Biochemist: Our target is the killer suppression protein HigA from Parcubacteria group, possibly one domain of it, and the binder is an 81-residue minibinder.
Target sequence: MEISFKNQRAKEFYQSESALTGKYGVQMARKIGQRISELQAARTPQQLPRGARFHEHSGRREELFSVDLVHPRRLIVLPTCSYESWVEITSVQIYEVMDPH
Starting binder sequence: SKAQEEARSNFYFFVQMALGYQEQLREAVKAGDKERTADSGEVFHNSIKALGEMAREKGLTEELAVVDALFEKLAEIMAQQ

Here is the predicted structure of the unmutated complex.
Amino acid sequence: MEISFKNQRAKEFYQSESALTGKYGVQMARKIGQRISELQAARTPQQLPRGARFHEHSGRREELFSVDLVHPRRLIVLPTCSYESWVEITSVQIYEVMDPH
Amino acid sequence: SKAQEEARSNFYFFVQMALGYQEQLREAVKAGDKERTADSGEVFHNSIKALGEMAREKGLTEELAVVDALFEKLAEIMAQQ
Repeated sequence: MEISFKNQRAKEFYQSESALTGKYGVQMARKIGQRISELQAARTPQQLPRGARFHEHSGRREELFSVDLVHPRRLIVLPTCSYESWVEITSVQIYEVMDPH
Repeated sequence: SKAQEEARSNFYFFVQMALGYQEQLREAVKAGDKERTADSGEVFHNSIKALGEMAREKGLTEELAVVDALFEKLAEIMAQQ
């Protein structure tokens, strides 16, 4: 999928293993890197690993989706293309790392 | 520089992921599964493309040879079906 970020600072943050490790620890930093790489490699969410558990993230004004990180944290993404069904998504913005608790 | 050393380390971490996709593609071809081969080939191709974008963006010019070798491997595997 096409991957974008909110701004250049966010892009640099998500592309820095040391910055991610400093904020989240090594296990989370590796999982974040893994999920972003998987999102880049897949054309649509149907090609994501089952363990990513790509699904709708409710409770927001915008339509957001999540993939699993180290439990209970999730990587939230925002589709940046037109779609009727989630299987048609081909472009996402990395939105945030969220702890649902 | 520290920034280039970090970028190079990240590049080789993602090379390991691409090699995993290469293995999935090889297994699909060996099984004669045309649909799985097309799907795995697309995923492997996109992973190599992303490595190339990273290498160019971060100034990892020597690592472009690794990207080229991975594209050659993709073509080689696809020719076996």
Where do they meet?

Structural biologist: Binder helices 1 and 2 lie on a mostly helical target surface. From helix 1, the binder's Phe14 and Met17 cover the target's Gly33, Gln34, Ser37 and Glu38, while Glu6 hydrogen-bonds around Ser16 to Ser18. From helix 2, Glu42 forms a salt bridge with the target's Arg43, Val43 and Asn46 meet Ala41, and Glu57 pairs with Lys11. Everything here, structures and outcomes alike, is computed; no binding has been measured.

Biochemist: Take S47I, in the middle of the binder's helix 2. What does the mutation do?

Structural biologist: It is predicted to be advantageous, so S47I becomes the parent sequence. Ser47 makes only marginal contact with the target's Ala41, whereas Ile47 lies against Ser37. A larger, nonpolar side chain probably covers more of this surface. Elsewhere, the binder's Asn10 gains contacts with Gln15, Ser16 and Glu17, while Glu6 gives up its hydrogen bonds to the backbone of Glu17 and Ser18.

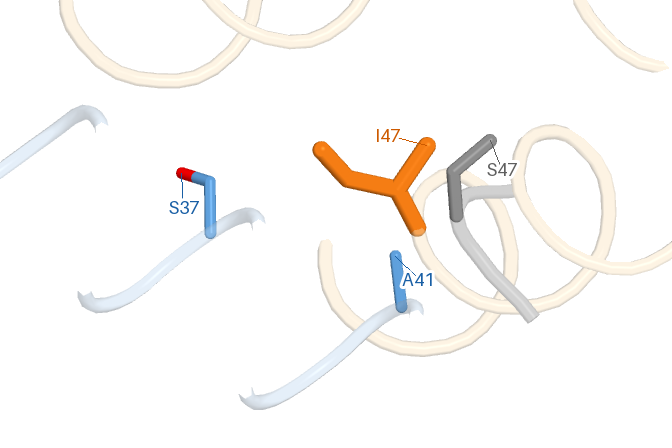
Close-up of S47I, with the old side chain in gray, the new one in orange and the target's Ser37 and Ala41 in blue. In every panel, a dashed line is a polar contact in that particular model; the text counts only contacts that most of the models share.

Biochemist: Next is D39N, near the start of helix 2. How does this mutant compare with the parent sequence?

Structural biologist: It ranks far worse, and the parent sequence stays. Asp39 hydrogen-bonds to the target's Gln47. With Asn39, the model doesn't settle on a reliable complex, so there are no new contacts to read. Asparagine is about the same size and can still hydrogen-bond, so the lost negative charge may matter, but that one contact doesn't explain so large a drop.

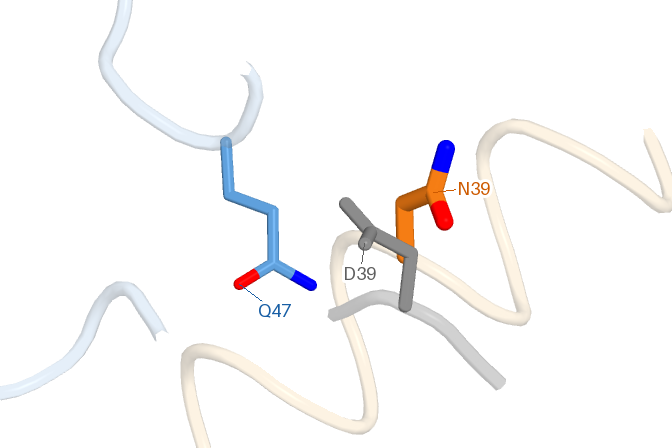
Close-up of D39N, with the target's Gln47.

Biochemist: F14R swaps an aromatic side chain on helix 1 for a long, positively charged one. What is the verdict?

Structural biologist: The mutation is predicted to weaken binding, plainly though not drastically, and it is not kept. Phe14 sits against the target's Gln15 and Gly33. Arg14 has only a slight contact with Ser37, and the binder shifts. Asn10 loses its contacts with Gln15 and Ser16, although Phe13 gains Gln34 and Met17 gains Glu38. A charged side chain is probably a poor substitute for a nonpolar ring here.

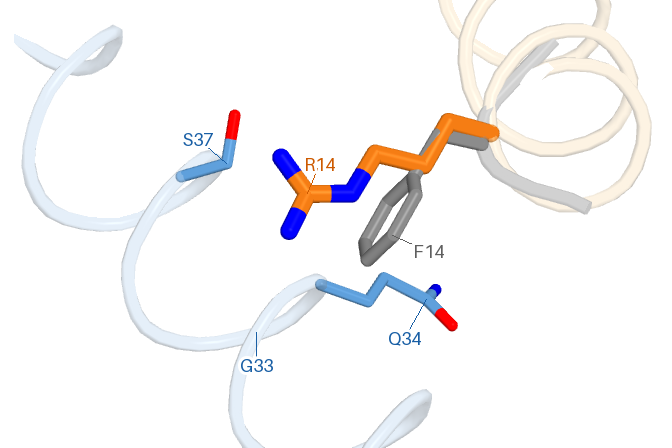
Close-up of F14R, the old binder laid onto the new pose, with the target's Gly33, Gln34 and Ser37.

Biochemist: And its neighbor, F13N?

Structural biologist: This mutant is much less likely to bind, by the model, so Phe13 stays. In the parent sequence, Phe13 spreads over the target's Glu17, Arg30 and Gly33. With Asn13, no dependable complex is predicted. The likely reason is that a small polar side chain can't replace the nonpolar surface of the ring.

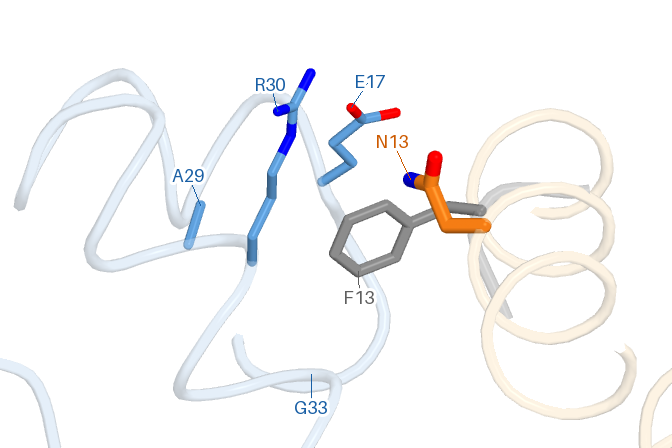
Close-up of F13N, the variant laid onto the earlier design's pose, with the target's Glu17, Ala29, Arg30 and Gly33.

Biochemist: On helix 2, E42T exchanges a charged side chain for a short, neutral one. What is its effect?

Structural biologist: It is predicted to be severely damaging, and the parent sequence is unchanged. Glu42 forms a salt bridge with the target's Arg43 and hydrogen-bonds to Gln47. Threonine has no charge to offer Arg43, which may be why the model can no longer place the binder with confidence.

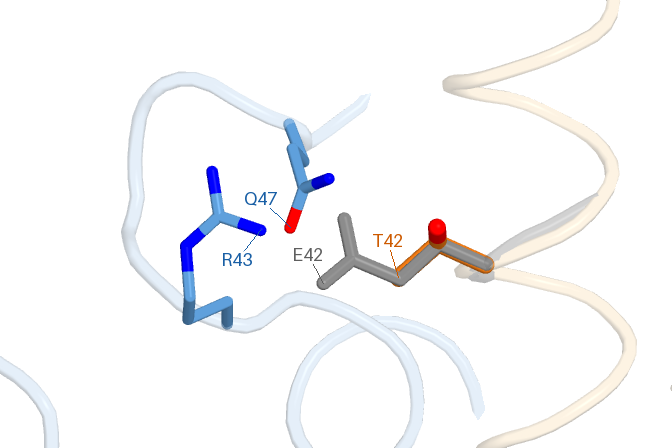
Close-up of E42T, the variant laid onto the earlier design's pose, with the target's Arg43 and Gln47.

Biochemist: What if the same position carries a large aromatic side chain, as in E42F?

Structural biologist: By the score, E42F is far inferior to the parent sequence and is dropped. Phenylalanine brings bulk, but it can neither form the salt bridge with the target's Arg43 nor hydrogen-bond to Gln47 through its side chain. Again the predicted complex is unreliable, which suggests that size doesn't make up for the missing charge.

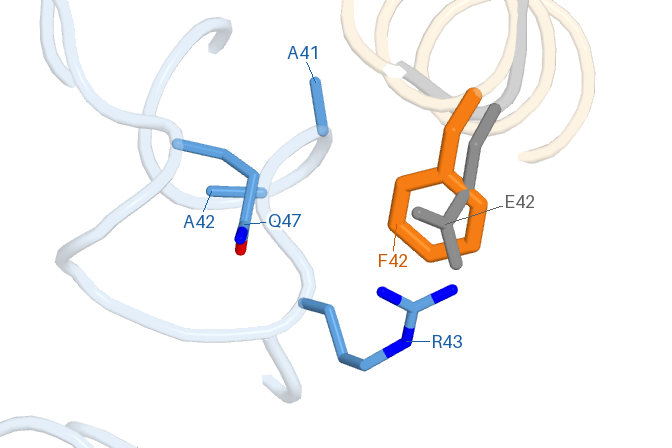
Close-up of E42F, with the target's Ala41, Ala42, Arg43 and Gln47.

Biochemist: Back on helix 1, F14H keeps a ring but makes it polar. Does the model accept it?

Structural biologist: No, the mutation is predicted to weaken binding greatly, and Phe14 is retained. His14 hydrogen-bonds to the target's Ser37 but leaves Gln15 and Gly33, and the binder moves. Ile47 picks up Ala41, while Asn10 loses its contacts with Gln15, Ser16 and the backbone of Glu17. The new hydrogen bond probably doesn't repay the loss of a nonpolar ring.

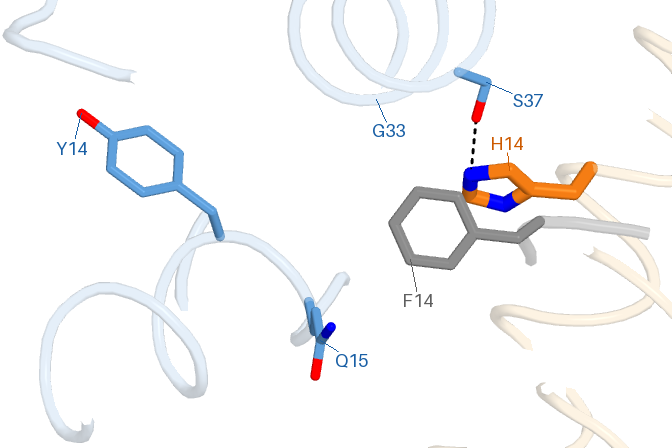
Close-up of F14H, with the target's Tyr14, Gln15, Gly33 and Ser37.

Biochemist: M17Q, one turn along helix 1, trades a nonpolar side chain for a polar one of similar length. How does it fare?

Structural biologist: The mutant ranks far worse, so methionine stays. Met17 lies against the target's Gly33, Gln34 and Ser37. Gln17 instead hydrogen-bonds to Ser37 and to the backbone of Gln34. The binder also shifts: Glu6 loses Ser18, and Asn10 loses Gln15 while gaining a hydrogen bond to Glu17. The new polar contacts seem not to offset those losses.

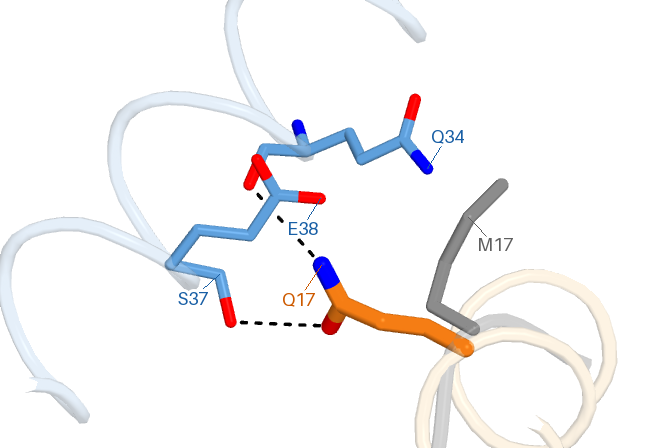
Close-up of M17Q, the old binder laid onto the new pose, with the target's Gln34, Ser37 and Glu38.

Biochemist: V43I on helix 2 adds a single carbon. What does the model make of it?

Structural biologist: It is predicted to be strongly damaging, and the parent sequence keeps valine. Val43 touches the target's Ala41 and Gln47; Ile43 touches only Ala41, while Ile47 also gains Ala41. The extra bulk may fit poorly, but these small changes don't really explain the size of the drop.

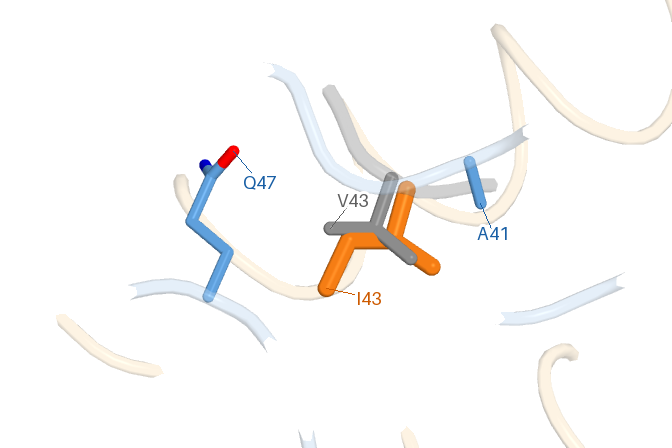
Close-up of V43I, with the target's Ala41 and Gln47.

Biochemist: Now I47Y, at the position that went from serine to isoleucine. What happens with a tyrosine?

Structural biologist: This mutant is much less likely to bind, by the model, and Ile47 remains. Ile47 rests against the target's Ser37. With Tyr47, no trustworthy complex emerges. Tyrosine is both bulkier and more polar than isoleucine, so it may be too large for this spot, though without a reliable pose that stays a guess.

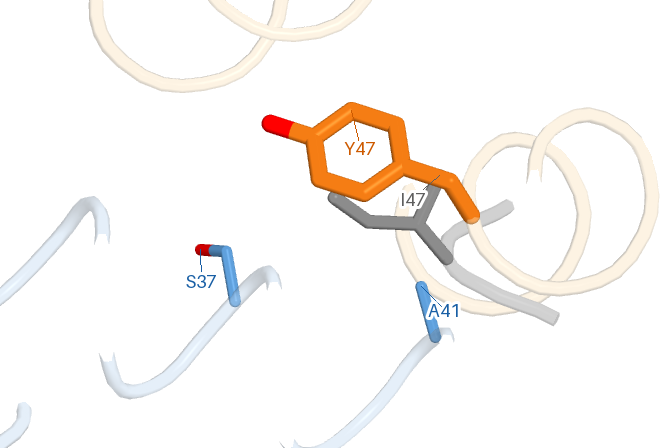
Close-up of I47Y, with the target's Ser37 and Ala41.

Biochemist: A50G, farther along helix 2, removes just a methyl group. Is that noticeable?

Structural biologist: Very: the mutation is predicted to be heavily damaging, and Ala50 stays. Alanine makes a small contact with the target's Gln40, and glycine has no side chain to make it. The model also loses confidence in the whole complex, which is more than one small contact would explain.

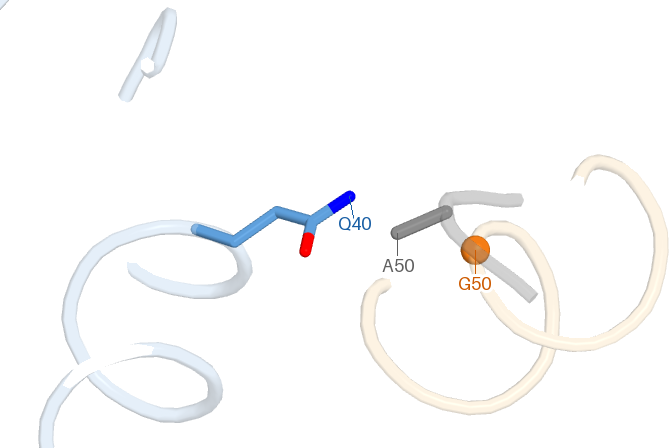
Close-up of A50G, with the target's Gln40.

Biochemist: F14Y keeps the aromatic ring and adds only a hydroxyl. Where does it rank?

Structural biologist: Far below the parent sequence, so it is set aside. Tyr14 still touches the target's Gly33 and swaps Gln15 for Gln34, but the binder shifts. Ser9 and Asn10 gain hydrogen bonds to Arg30, and Ile47 reaches Ala41; in exchange, Glu6 loses Ser18 and Asn10 loses Gln15. The added polar group probably suits this spot poorly, as with arginine and histidine.

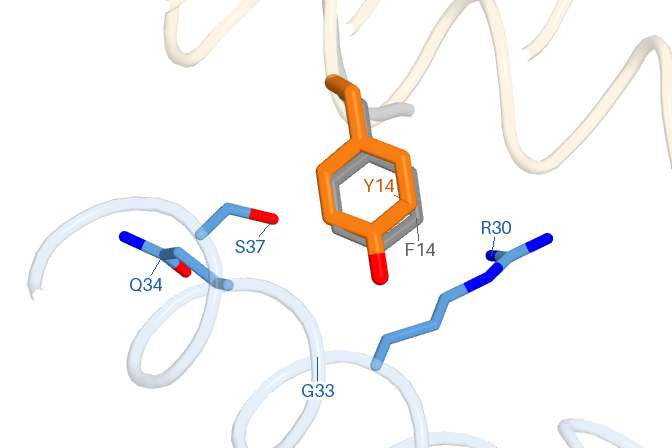
Close-up of F14Y, the old binder laid onto the new pose, with the target's Arg30, Gly33, Gln34 and Ser37.

Biochemist: Could histidine serve at position 42, as in E42H?

Structural biologist: The model says no: E42H is predicted to weaken binding sharply, and Glu42 is kept. Histidine can hydrogen-bond, but it lacks the negative charge that pairs with the target's Arg43. As with threonine and phenylalanine, the predicted complex is not dependable, so charge looks like the shared loss.

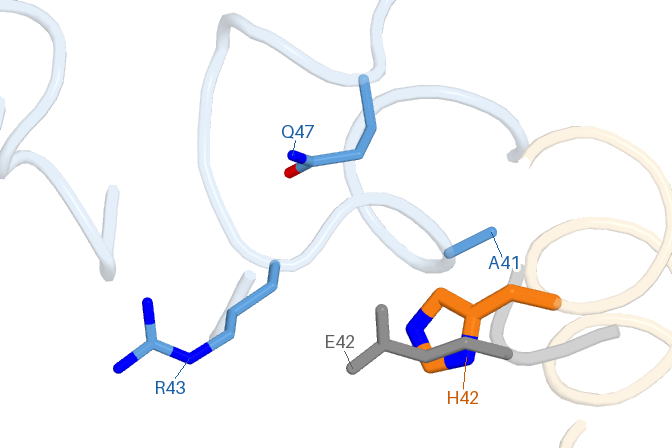
Close-up of E42H, with the target's Ala41, Arg43 and Gln47.

Biochemist: M17F puts an aromatic ring in place of methionine on helix 1. What is the result?

Structural biologist: It is predicted to strengthen binding by a large margin, and S47I/M17F becomes the parent sequence. Phe17 keeps Met17's contacts with the target's Gly33, Gln34 and Ser37 and adds Arg30. The neighboring Gln16 also gains a hydrogen bond to Arg30. The broad, nonpolar ring probably covers more of the surface.

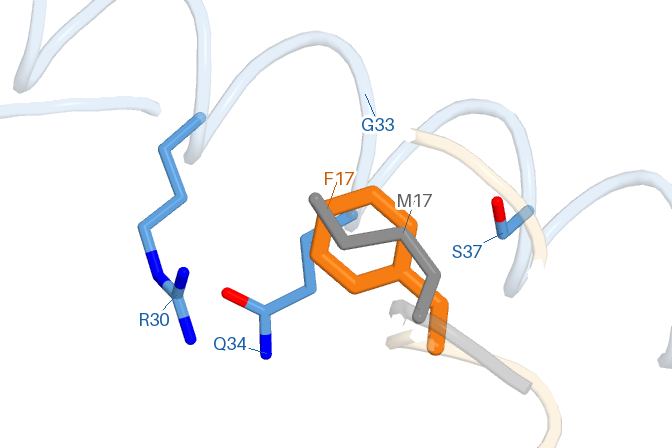
Close-up of M17F, with the target's Arg30, Gly33, Gln34 and Ser37.

Biochemist: On that new parent sequence, V43A trims a helix 2 side chain. What changes?

Structural biologist: Very little: the mutation is predicted to be tolerated, but without a gain it isn't carried forward. Ala43 keeps the contact with the target's Ala41 and loses Gln47, and Glu42 loses its hydrogen bond to Gln47. A smaller nonpolar side chain apparently suffices. V43I also lost the Gln47 contact, so that loss alone can't account for its poor rank.

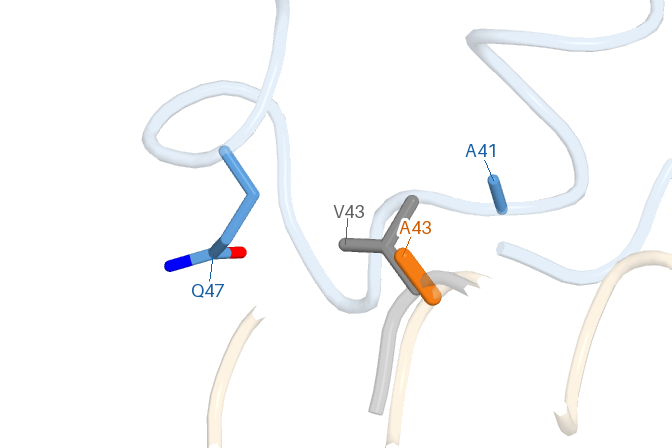
Close-up of V43A, with the target's Ala41 and Gln47.

Biochemist: N10D on helix 1 gives a side chain of nearly the same size, but with a negative charge. How is it scored?

Structural biologist: Far worse than the parent sequence, so Asn10 stays. Its side chain hydrogen-bonds to the backbone of the target's Gln15 and Glu17, and it also touches Ser16. With Asp10, the model finds no reliable complex. A likely reason is repulsion between the new negative charge and the target's nearby Glu17.

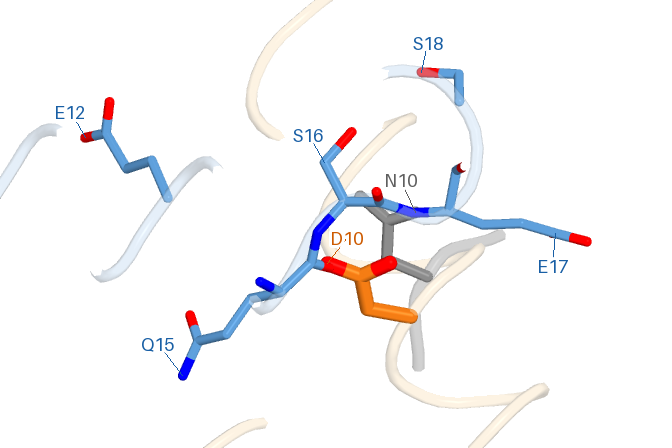
Close-up of N10D, the variant laid onto the earlier design's pose, with the target's Glu12, Gln15, Ser16, Glu17 and Ser18.

Biochemist: And F17N, which puts a small polar side chain where the phenylalanine now sits?

Structural biologist: It ranks about level with the parent sequence, so Phe17 is kept. Asn17 hydrogen-bonds to the target's Ser37 and to the backbone of Gly33, but it loses Arg30 and Gln34, and Gln16 loses its hydrogen bond to Arg30. The new hydrogen bonds may compensate, though the contacts don't show why asparagine does so well here when glutamine did not in the earlier parent sequence.

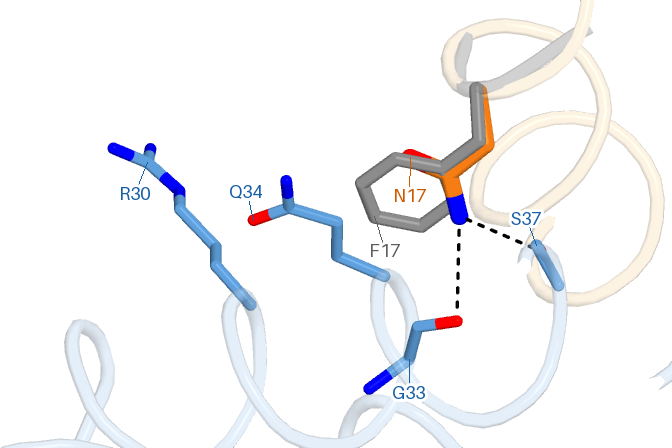
Close-up of F17N, with the target's Arg30, Gly33, Gln34 and Ser37.

Biochemist: Which sequence stands as the best overall?

Structural biologist: S47I/M17F, which ranks far better than the starting design, with a confidently predicted interface.
Final binder sequence: SKAQEEARSNFYFFVQFALGYQEQLREAVKAGDKERTADSGEVFHNIIKALGEMAREKGLTEELAVVDALFEKLAEIMAQQ

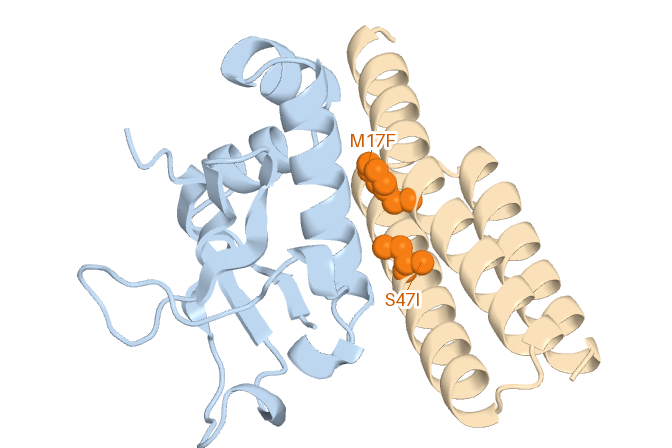
The whole final complex, with the target in pale blue, the binder in pale orange and the side chains that differ from the start as orange spheres.

Biochemist: So what does this target want from a binder?

Structural biologist: On helix 1, the predictions favor phenylalanine at 13 and 14, against the target's Gln15, Glu17, Arg30 and Gly33. Every polar or charged replacement tried there ranks worse, even tyrosine at 14. Position 17 favors phenylalanine over methionine, yet asparagine scores about as well, so a nonpolar side chain isn't strictly required. Position 10 favors neutral asparagine; avoid adding negative charge beside the target's Glu17.

Biochemist: And on helix 2?

Structural biologist: Keep glutamate at 42 to pair with the target's Arg43, since none of the three uncharged or weakly basic replacements holds up. Keep aspartate at 39 too, though the reason is less clear. Position 43 favors a small nonpolar side chain, valine or alanine, rather than isoleucine. Position 47 favors isoleucine over serine and tyrosine, and position 50 alanine over glycine. Many of the failed mutants have no reliable predicted pose, so the rankings are a firmer guide than the explanations, and whether any of these designs binds remains unknown.